Researcher: The target is a DUF3630 family protein: MNPTLRNHVGYNEAVLDDDASYEKFHRWADVIADKLKISFTKKLDDFEALYWDFIYKGTALTLSFNIFNGISVFPSLEEKSEHFENAAIAELVDALKDADPGEA

The starting design is an 88-residue minibinder: SIPLIVFKAAIEELKEQIKSLPEEEQKLMNIVVEILEEKGPEFADIYDEVVEEVREKLKDVDSELRRVILLRLRSFKIKFNFFVKKLQ

Folding the sequences together gives this model.
């Protein structure tokens, strides 16, 4: 599945896989680190979710897994930030187009 | 109603999950639970208002800790919406 956008008030979210697993999350994390040349700066393991932070094009982003809605990337602040955060998400979607983390 | 049934079950589950957190996080998450219980299942329709209320109540809290609490609120909304959709 190619990344798609999910729109929120004030920010966009890049959906990577809406039917996902912990294994696919780690595969996406590896793909993102390799293709975007980033390292994850903070990793939160929550009850039914993972939230891993990174910086891409000067913007703080979060790679998210939630067992109820899949794998996505959104701006870490989630506030009503303007176009530069949405631009980073759009660039991420383009950079990950045709990426294949494996169908496990 | 389906939303009310789902909301009550999700709140009880969240209260149980809170018990496993560090004491400081328990205090903050209890504030979130209070806000959610006041709003009821309609919290999802006014979610942006709920988020801003949590931010204001936690405005003097360390920003990284406040972010953790807000992420847990996001997870709660995602679970609530999932089960409401599944059961209707």
């Amino acid at each position: 599945m190619n990344p798609t956008l999910r729109n929120h008030v004030g920010y966009n979210e890049a959906v990577l896989d809406d039917d996902a697993s912990y294994e696919k999350f780690h595969r996406w994390a590896d793909v993102i680190a390799d293709k975007l040349k980033i390292s994850f700066t903070k990793k939160l393991d929550d009850f039914e979710a993972l939230y891993w932070d990174f910086i891409y094009k000067g913007t703080a982003l979060t790679l998210s897994f939630n067992i109820f809605n899949g794998i996505s990337v959104f701006p870490s602040l989630e506030e009503k930030s303007e176009h530069f955060e949405n631009a980073a998400i759009a660039e991420l979607v383009d950079a990950l187009k045709d990426a294949d983390p494996g169908e496990a | 109603s389906i939303p009310l049934i789902v909301f009550k079950a999700a709140i009880e589950e969240l209260k149980e999950q809170i018990k496993s957190l560090p004491e400081e996080e328990q205090k903050l998450m209890n504030i979130v639970v209070e806000i959610l219980e006041e709003k009821g299942p309609e919290f999802a329709d006014i979610y942006d208002e709920v988020v801003e209320e949590v931010r204001e109540k936690l405005k003097d809290v360390d920003s990284e800790l406040r972010r953790v609490i807000l992420l847990r609120l996001r997870s709660f909304k995602i679970k609530f919406n999932f089960f409401v959709k599944k059961l209707q």

Where do they meet?

Modeller: Binder helix 4 lies across the target's strands, including Leu44, Tyr51 and Asp53, and reaches its loop residue Phe68. Helix 1 meets target Phe47, and helix 3 meets target Glu79. All structures and binding effects here come from computation rather than measurement.

Researcher: What do the replacements Arg67Glu and Arg72Asn do in helix 4?

Modeller: Predicted binding is far weaker. The arginines form salt bridges with target Asp53 and Asp46, respectively, and without them the candidate has no reliable placement. Removing both and adding an acid probably suits this acidic surface poorly.

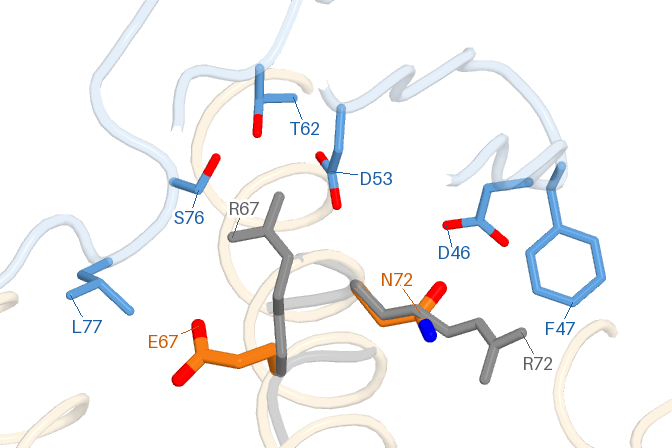
Arg67Glu and Arg72Asn overlaid on the earlier pose near target Asp46 and Asp53, with old side chains gray, new ones orange and target residues blue. Throughout, dashed lines are the polar contacts of just the one model drawn; the text goes by what most predictions agree on, which may be fewer bonds.

Researcher: And Glu64Tyr, in the same helix?

Modeller: It is predicted to boost binding, making this the incumbent, the best design so far and the base for the next candidate. The salt bridge to target Lys42 goes, but packing remains. The ring may cover lysine's hydrocarbon stem better.

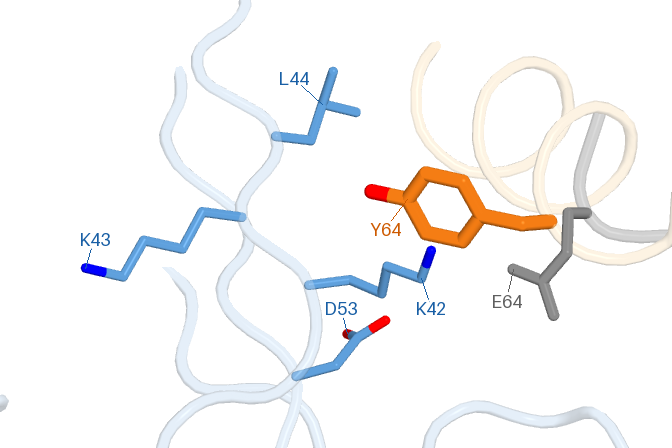
Glu64Tyr beside target Lys42 and Leu44.

Researcher: What about Arg74Val, further along?

Modeller: It is expected to reduce affinity sharply. Arginine hydrogen-bonds to target Tyr11, pairs with target Glu13 and rests against target Phe74. Valine cannot supply those polar links, and losing them with nothing in return may explain why no dependable pose emerges.

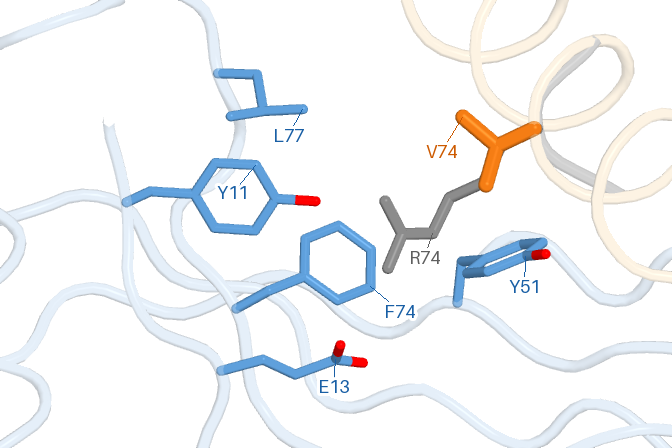
Arg74Val overlaid on the earlier pose near target Tyr11, Glu13 and Phe74.

Researcher: Leu71Tyr with Arg72Leu, midway along helix 4?

Modeller: Predicted binding is much weaker. Tyrosine keeps leucine's packing on target Leu44 and Tyr51 and adds hydrogen bonds, including to target Asp53 and Thr62. However, binder Arg67 loses its bond to that threonine, and Leu72 gives up the salt bridge to target Asp46. Either replacement could be responsible.

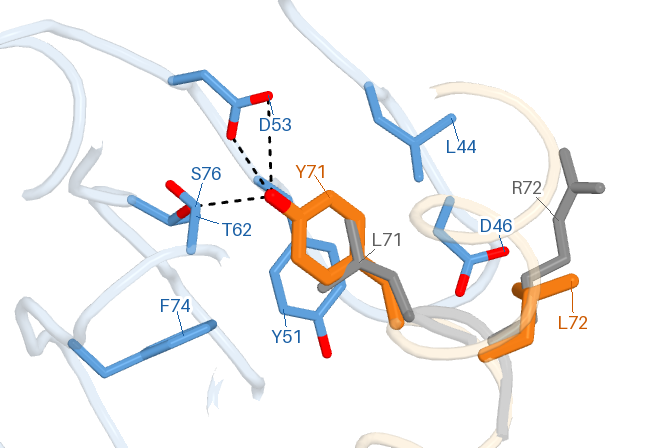
Leu71Tyr and Arg72Leu among target Asp46, Tyr51, Asp53 and Thr62.

Researcher: Phe83Tyr, near that helix's end?

Modeller: Predicted binding is about the same, so Phe83 stays. Both rings lie against target Phe68, and the hydroxyl apparently adds little.

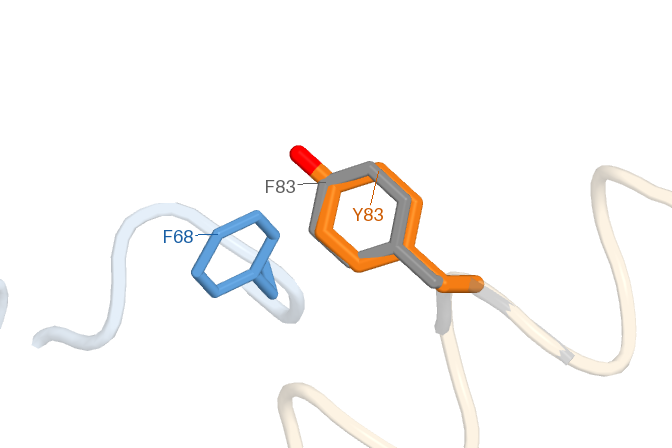
Phe83Tyr beside target Phe68.

Researcher: How do Arg67His and Arg74Ile fare together?

Modeller: They are expected to enhance affinity, and both enter the incumbent. His67 hydrogen-bonds to target Asp53 in place of the salt bridge and nestles against the target's Ser76–Glu78 loop. Binder Arg55 and Ser63 gain hydrogen bonds to target Glu79 and Glu78, respectively. Ile74 sheds arginine's contacts and only grazes target Leu77, so a closer fit along the loop may compensate.

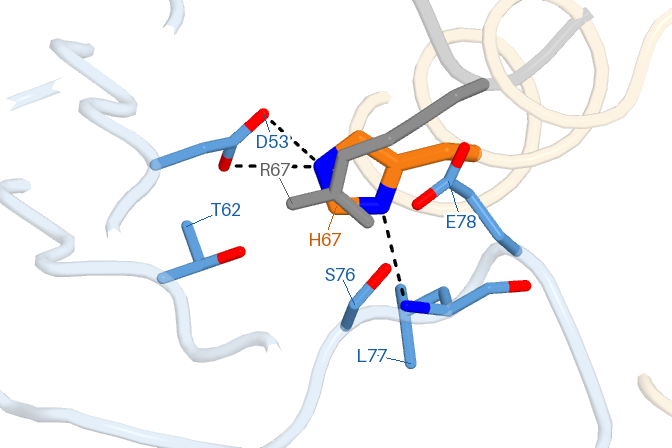
Arg67His near target Asp53, Ser76, Leu77 and Glu78.

Researcher: Tyr64Arg and Ile78Leu, both on helix 4?

Modeller: The pair is predicted to diminish binding greatly. Arg64 puts positive charge beside target Lys42, while Leu78 loses isoleucine's contact with target Phe68. Repulsion and poorer packing are both plausible causes.

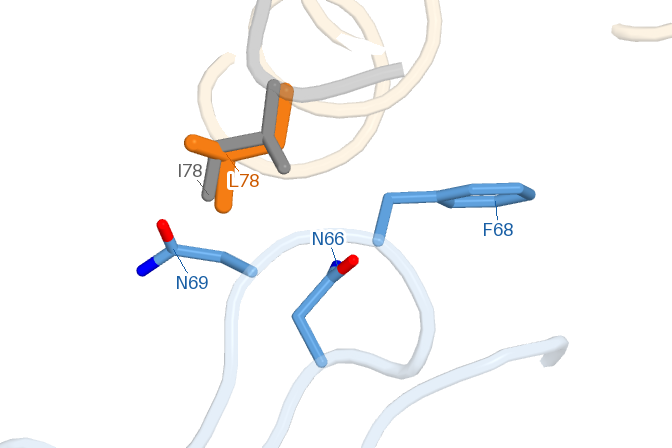
Ile78Leu near target Asn66, Phe68 and Asn69.

Researcher: What about Gln17Arg in helix 1, with Leu71Val?

Modeller: Predicted binding is far weaker, with no trustworthy pose. In the incumbent, Gln17 touches target Phe47, and Leu71 contacts target Tyr51, Phe74 and Leu77. Valine may be too short for that patch, though this candidate cannot separate the replacements.

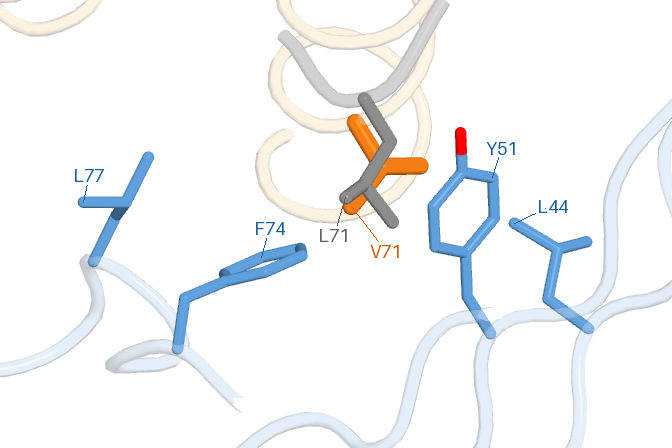
Leu71Val among target Tyr51, Phe74 and Leu77.

Researcher: And the reversal Tyr64Glu?

Modeller: It is expected to reduce affinity substantially. Glutamate still touches target Lys42, but forms no salt bridge this time. Binder Glu52 and Ser63 also lose links to target Lys80 and Glu78. Tyrosine again appears the better fit.

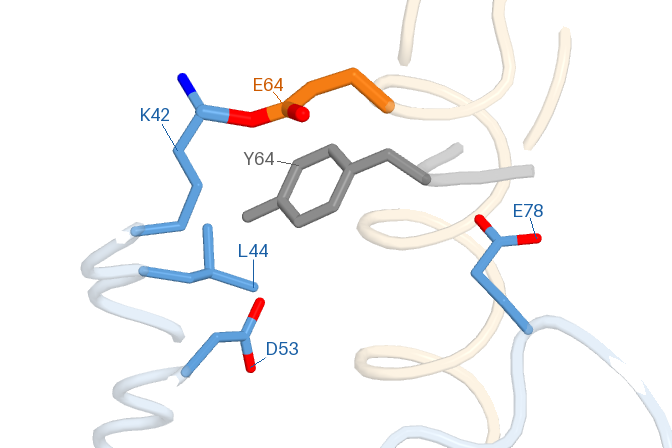
Tyr64Glu near target Lys42 and Glu78.

Researcher: What happens with Ser20Asn in helix 1 and Val68Met in helix 4?

Modeller: Together they are predicted to diminish binding sharply. Asn20 rests on target Phe47, which serine hardly reaches, and Met68 keeps valine's contact with target Leu44. Yet binder Leu21 comes away from target Phe47, and binder Ser63 from target Glu78. One or both larger side chains may displace their neighbors.

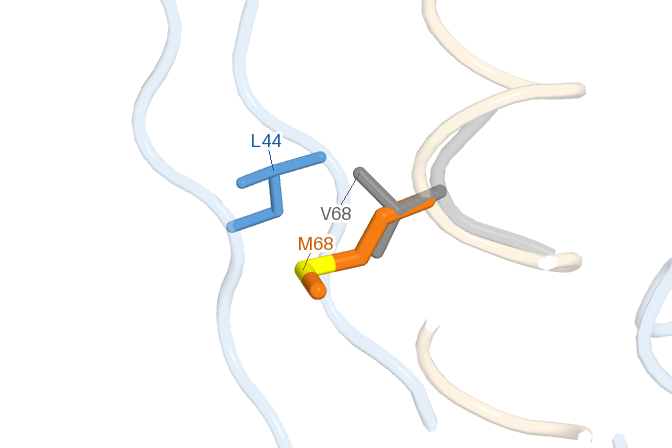
Val68Met beside target Leu44.

Researcher: His67Arg alone?

Modeller: Predicted binding becomes much weaker, and the binder's placement is uncertain. Histidine's hydrogen bonds to target Asp53 and the backbone of target Leu77 seem important with binder Ile74 present. Arg67 may need the support that binder Arg74 originally supplies.

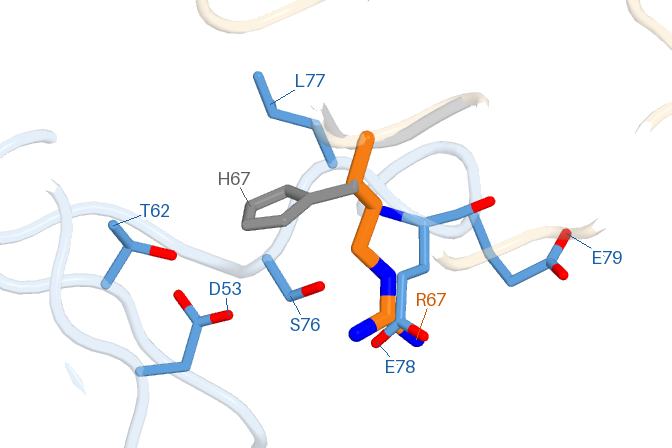
His67Arg overlaid on the earlier pose near target Asp53, Ser76, Leu77 and Glu78.

Researcher: How does Leu71Ile compare?

Modeller: It is expected to reduce affinity greatly. Leucine reaches target Tyr51, Phe74 and Leu77, whereas isoleucine retains only Tyr51. The two are equal in size, but isoleucine branches closer to the backbone, which probably keeps it from filling this hydrophobic patch.

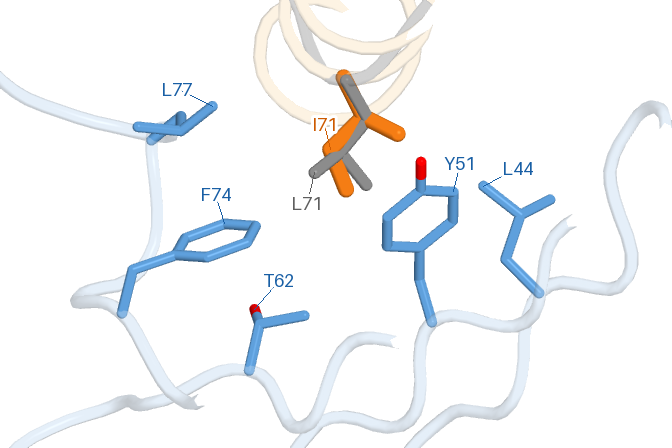
Leu71Ile among target Tyr51, Phe74 and Leu77.

Researcher: And Gln17Arg paired with Ser75Ala in helix 4?

Modeller: Predicted binding is stronger, and this candidate becomes the incumbent. Arg17 stays against target Phe47 and adds a salt bridge to target Glu48. Ala75 gives up serine's hydrogen bond to target Tyr51 and only brushes that residue. The new charge pair may help, as may alanine's preference for helices, but their shares are unknown. The result also points to Val71 as the likelier problem in the earlier Gln17Arg candidate.

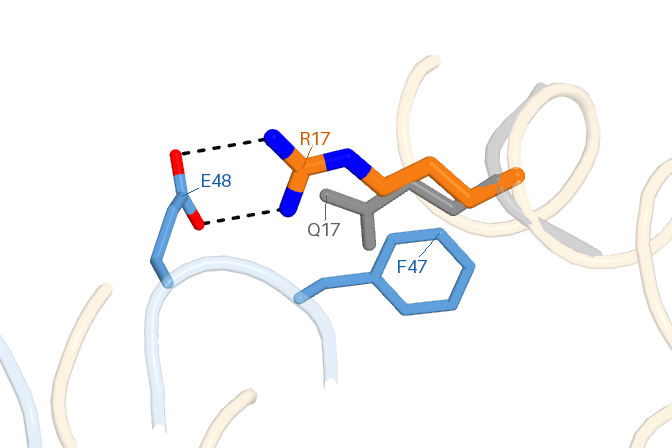
Gln17Arg beside target Phe47 and Glu48.

Researcher: Phe82Tyr, toward the end of helix 4?

Modeller: Expected affinity is essentially unchanged, and the incumbent keeps Phe82. Either ring sits against target Phe68, much as at binder position 83.

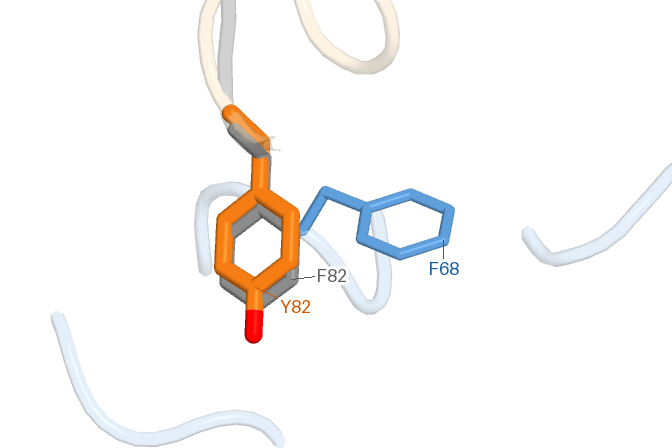
Phe82Tyr beside target Phe68.

Researcher: What do Arg66Gln and Ile78Glu do on that helix?

Modeller: They are predicted to diminish binding considerably. Arg66 hydrogen-bonds to the backbone of target Glu78 and pairs with target Glu79, while glutamine makes no lasting contact. The binder's new Glu78 hydrogen-bonds to target Asn66 and Asn69 but loses the packing on target Phe68. Those bonds apparently cannot make up for the combined losses.

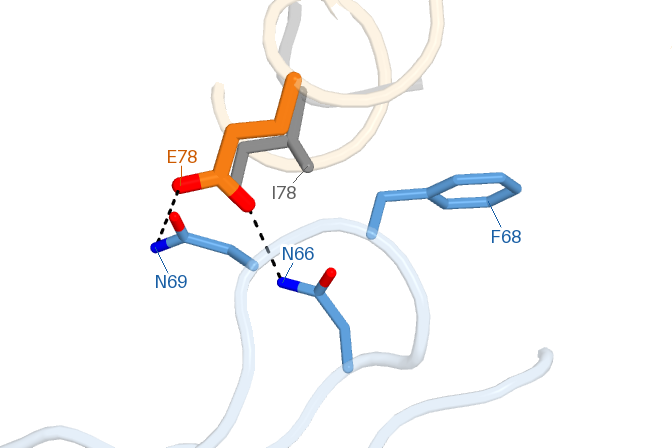
Ile78Glu near target Asn66, Phe68 and Asn69.

Researcher: And Ile78Val by itself?

Modeller: Predicted binding holds about level, so Ile78 remains. Valine loses contact with target Asn66 but still touches target Phe68 and Asn69. That suggests Phe68, which both leucine and glutamate miss, matters more here than Asn66.

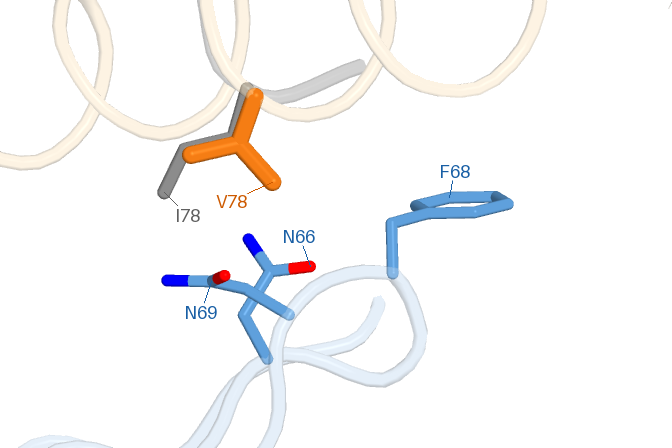
Ile78Val near target Asn66, Phe68 and Asn69.

Researcher: Ser63Glu, near the start of helix 4?

Modeller: This replacement is expected to reduce affinity sharply. Both side chains touch target Glu78, but glutamate brings negative charge to an already acidic loop. Binder Arg55 and Arg66 lose their polar links to target Glu79, and binder Leu71 parts from target Leu77, consistent with repulsion loosening the fit.

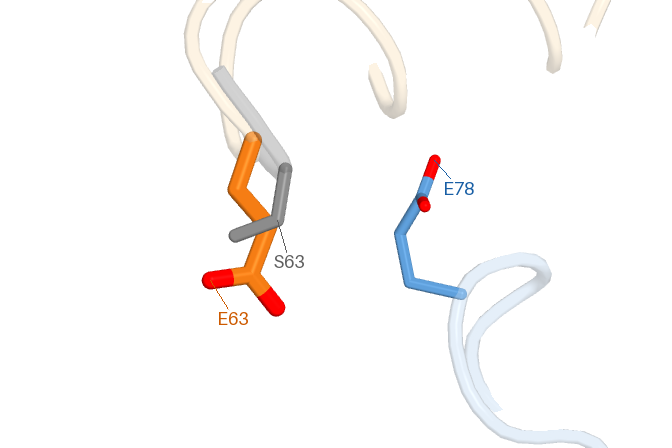
Ser63Glu beside target Glu78.

Researcher: What about Val68Ile with nearby Leu70His?

Modeller: Predicted binding is far weaker. Ile68 still meets target Leu44, while His70 trades leucine's hydrophobic contact with target Leu77 for one with target Glu78. Binder Arg55 also loses its hydrogen bonds to that loop's backbone. A disturbed fit along the loop is plausible, though the extra bulk at position 68 could contribute.

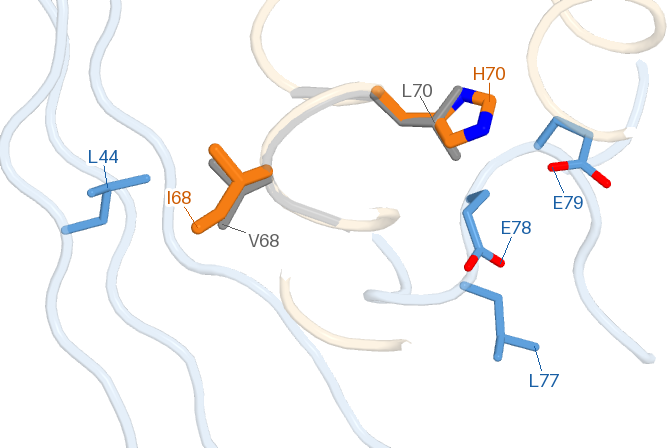
Leu70His and Val68Ile near target Leu44, Leu77 and Glu78.

Researcher: Which design comes out best overall?

Modeller: The incumbent carrying Gln17Arg, Glu64Tyr, Arg67His, Arg74Ile and Ser75Ala. Its predicted binding is far stronger than the starting design's, and its interface is modelled with confidence. Its sequence is: SIPLIVFKAAIEELKERIKSLPEEEQKLMNIVVEILEEKGPEFADIYDEVVEEVREKLKDVDSYLRHVILLRLIAFKIKFNFFVKKLQ

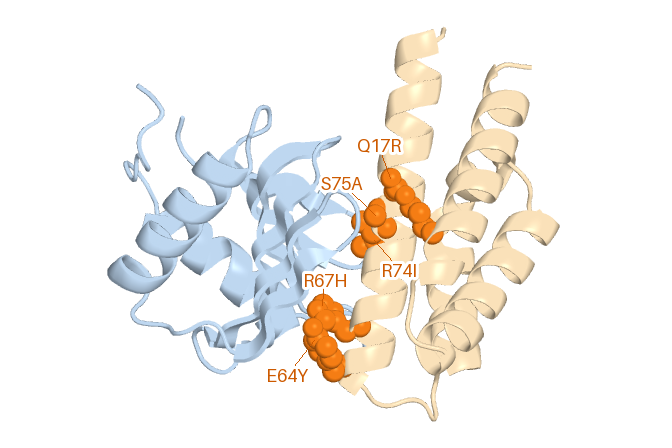
The whole final complex, with the target pale blue, the binder pale orange and side chains that differ from the start as orange spheres.

Researcher: So what does this target want from a binder?

Modeller: The predictions favor a helix with a closely fitted hydrophobic center. Binder Leu71 covers target Tyr51, Phe74 and Leu77, and even isoleucine substitutes poorly. Beside it, binder Val68 meets target Leu44, and binder Leu70 meets target Leu77. With binder Ile74 present, position 67 prefers histidine, linking target Asp53 to the loop. Tyrosine at 64 suits target Lys42. Around target Phe68, the binder can use isoleucine or valine at 78, and phenylalanine or tyrosine at 82 or 83.

At the edges, the favored design pairs binder Arg17 and Lys79 with target Glu48, binder Arg66 with target Glu79, and binder Arg72 with target Asp46. The predictions argue against glutamate at 63 or 64. Less certainly, because those replacements come in pairs, they also argue against enlarging Val68, making position 70 polar, placing positive charge beside target Lys42, or removing the arginines at 66 and 72.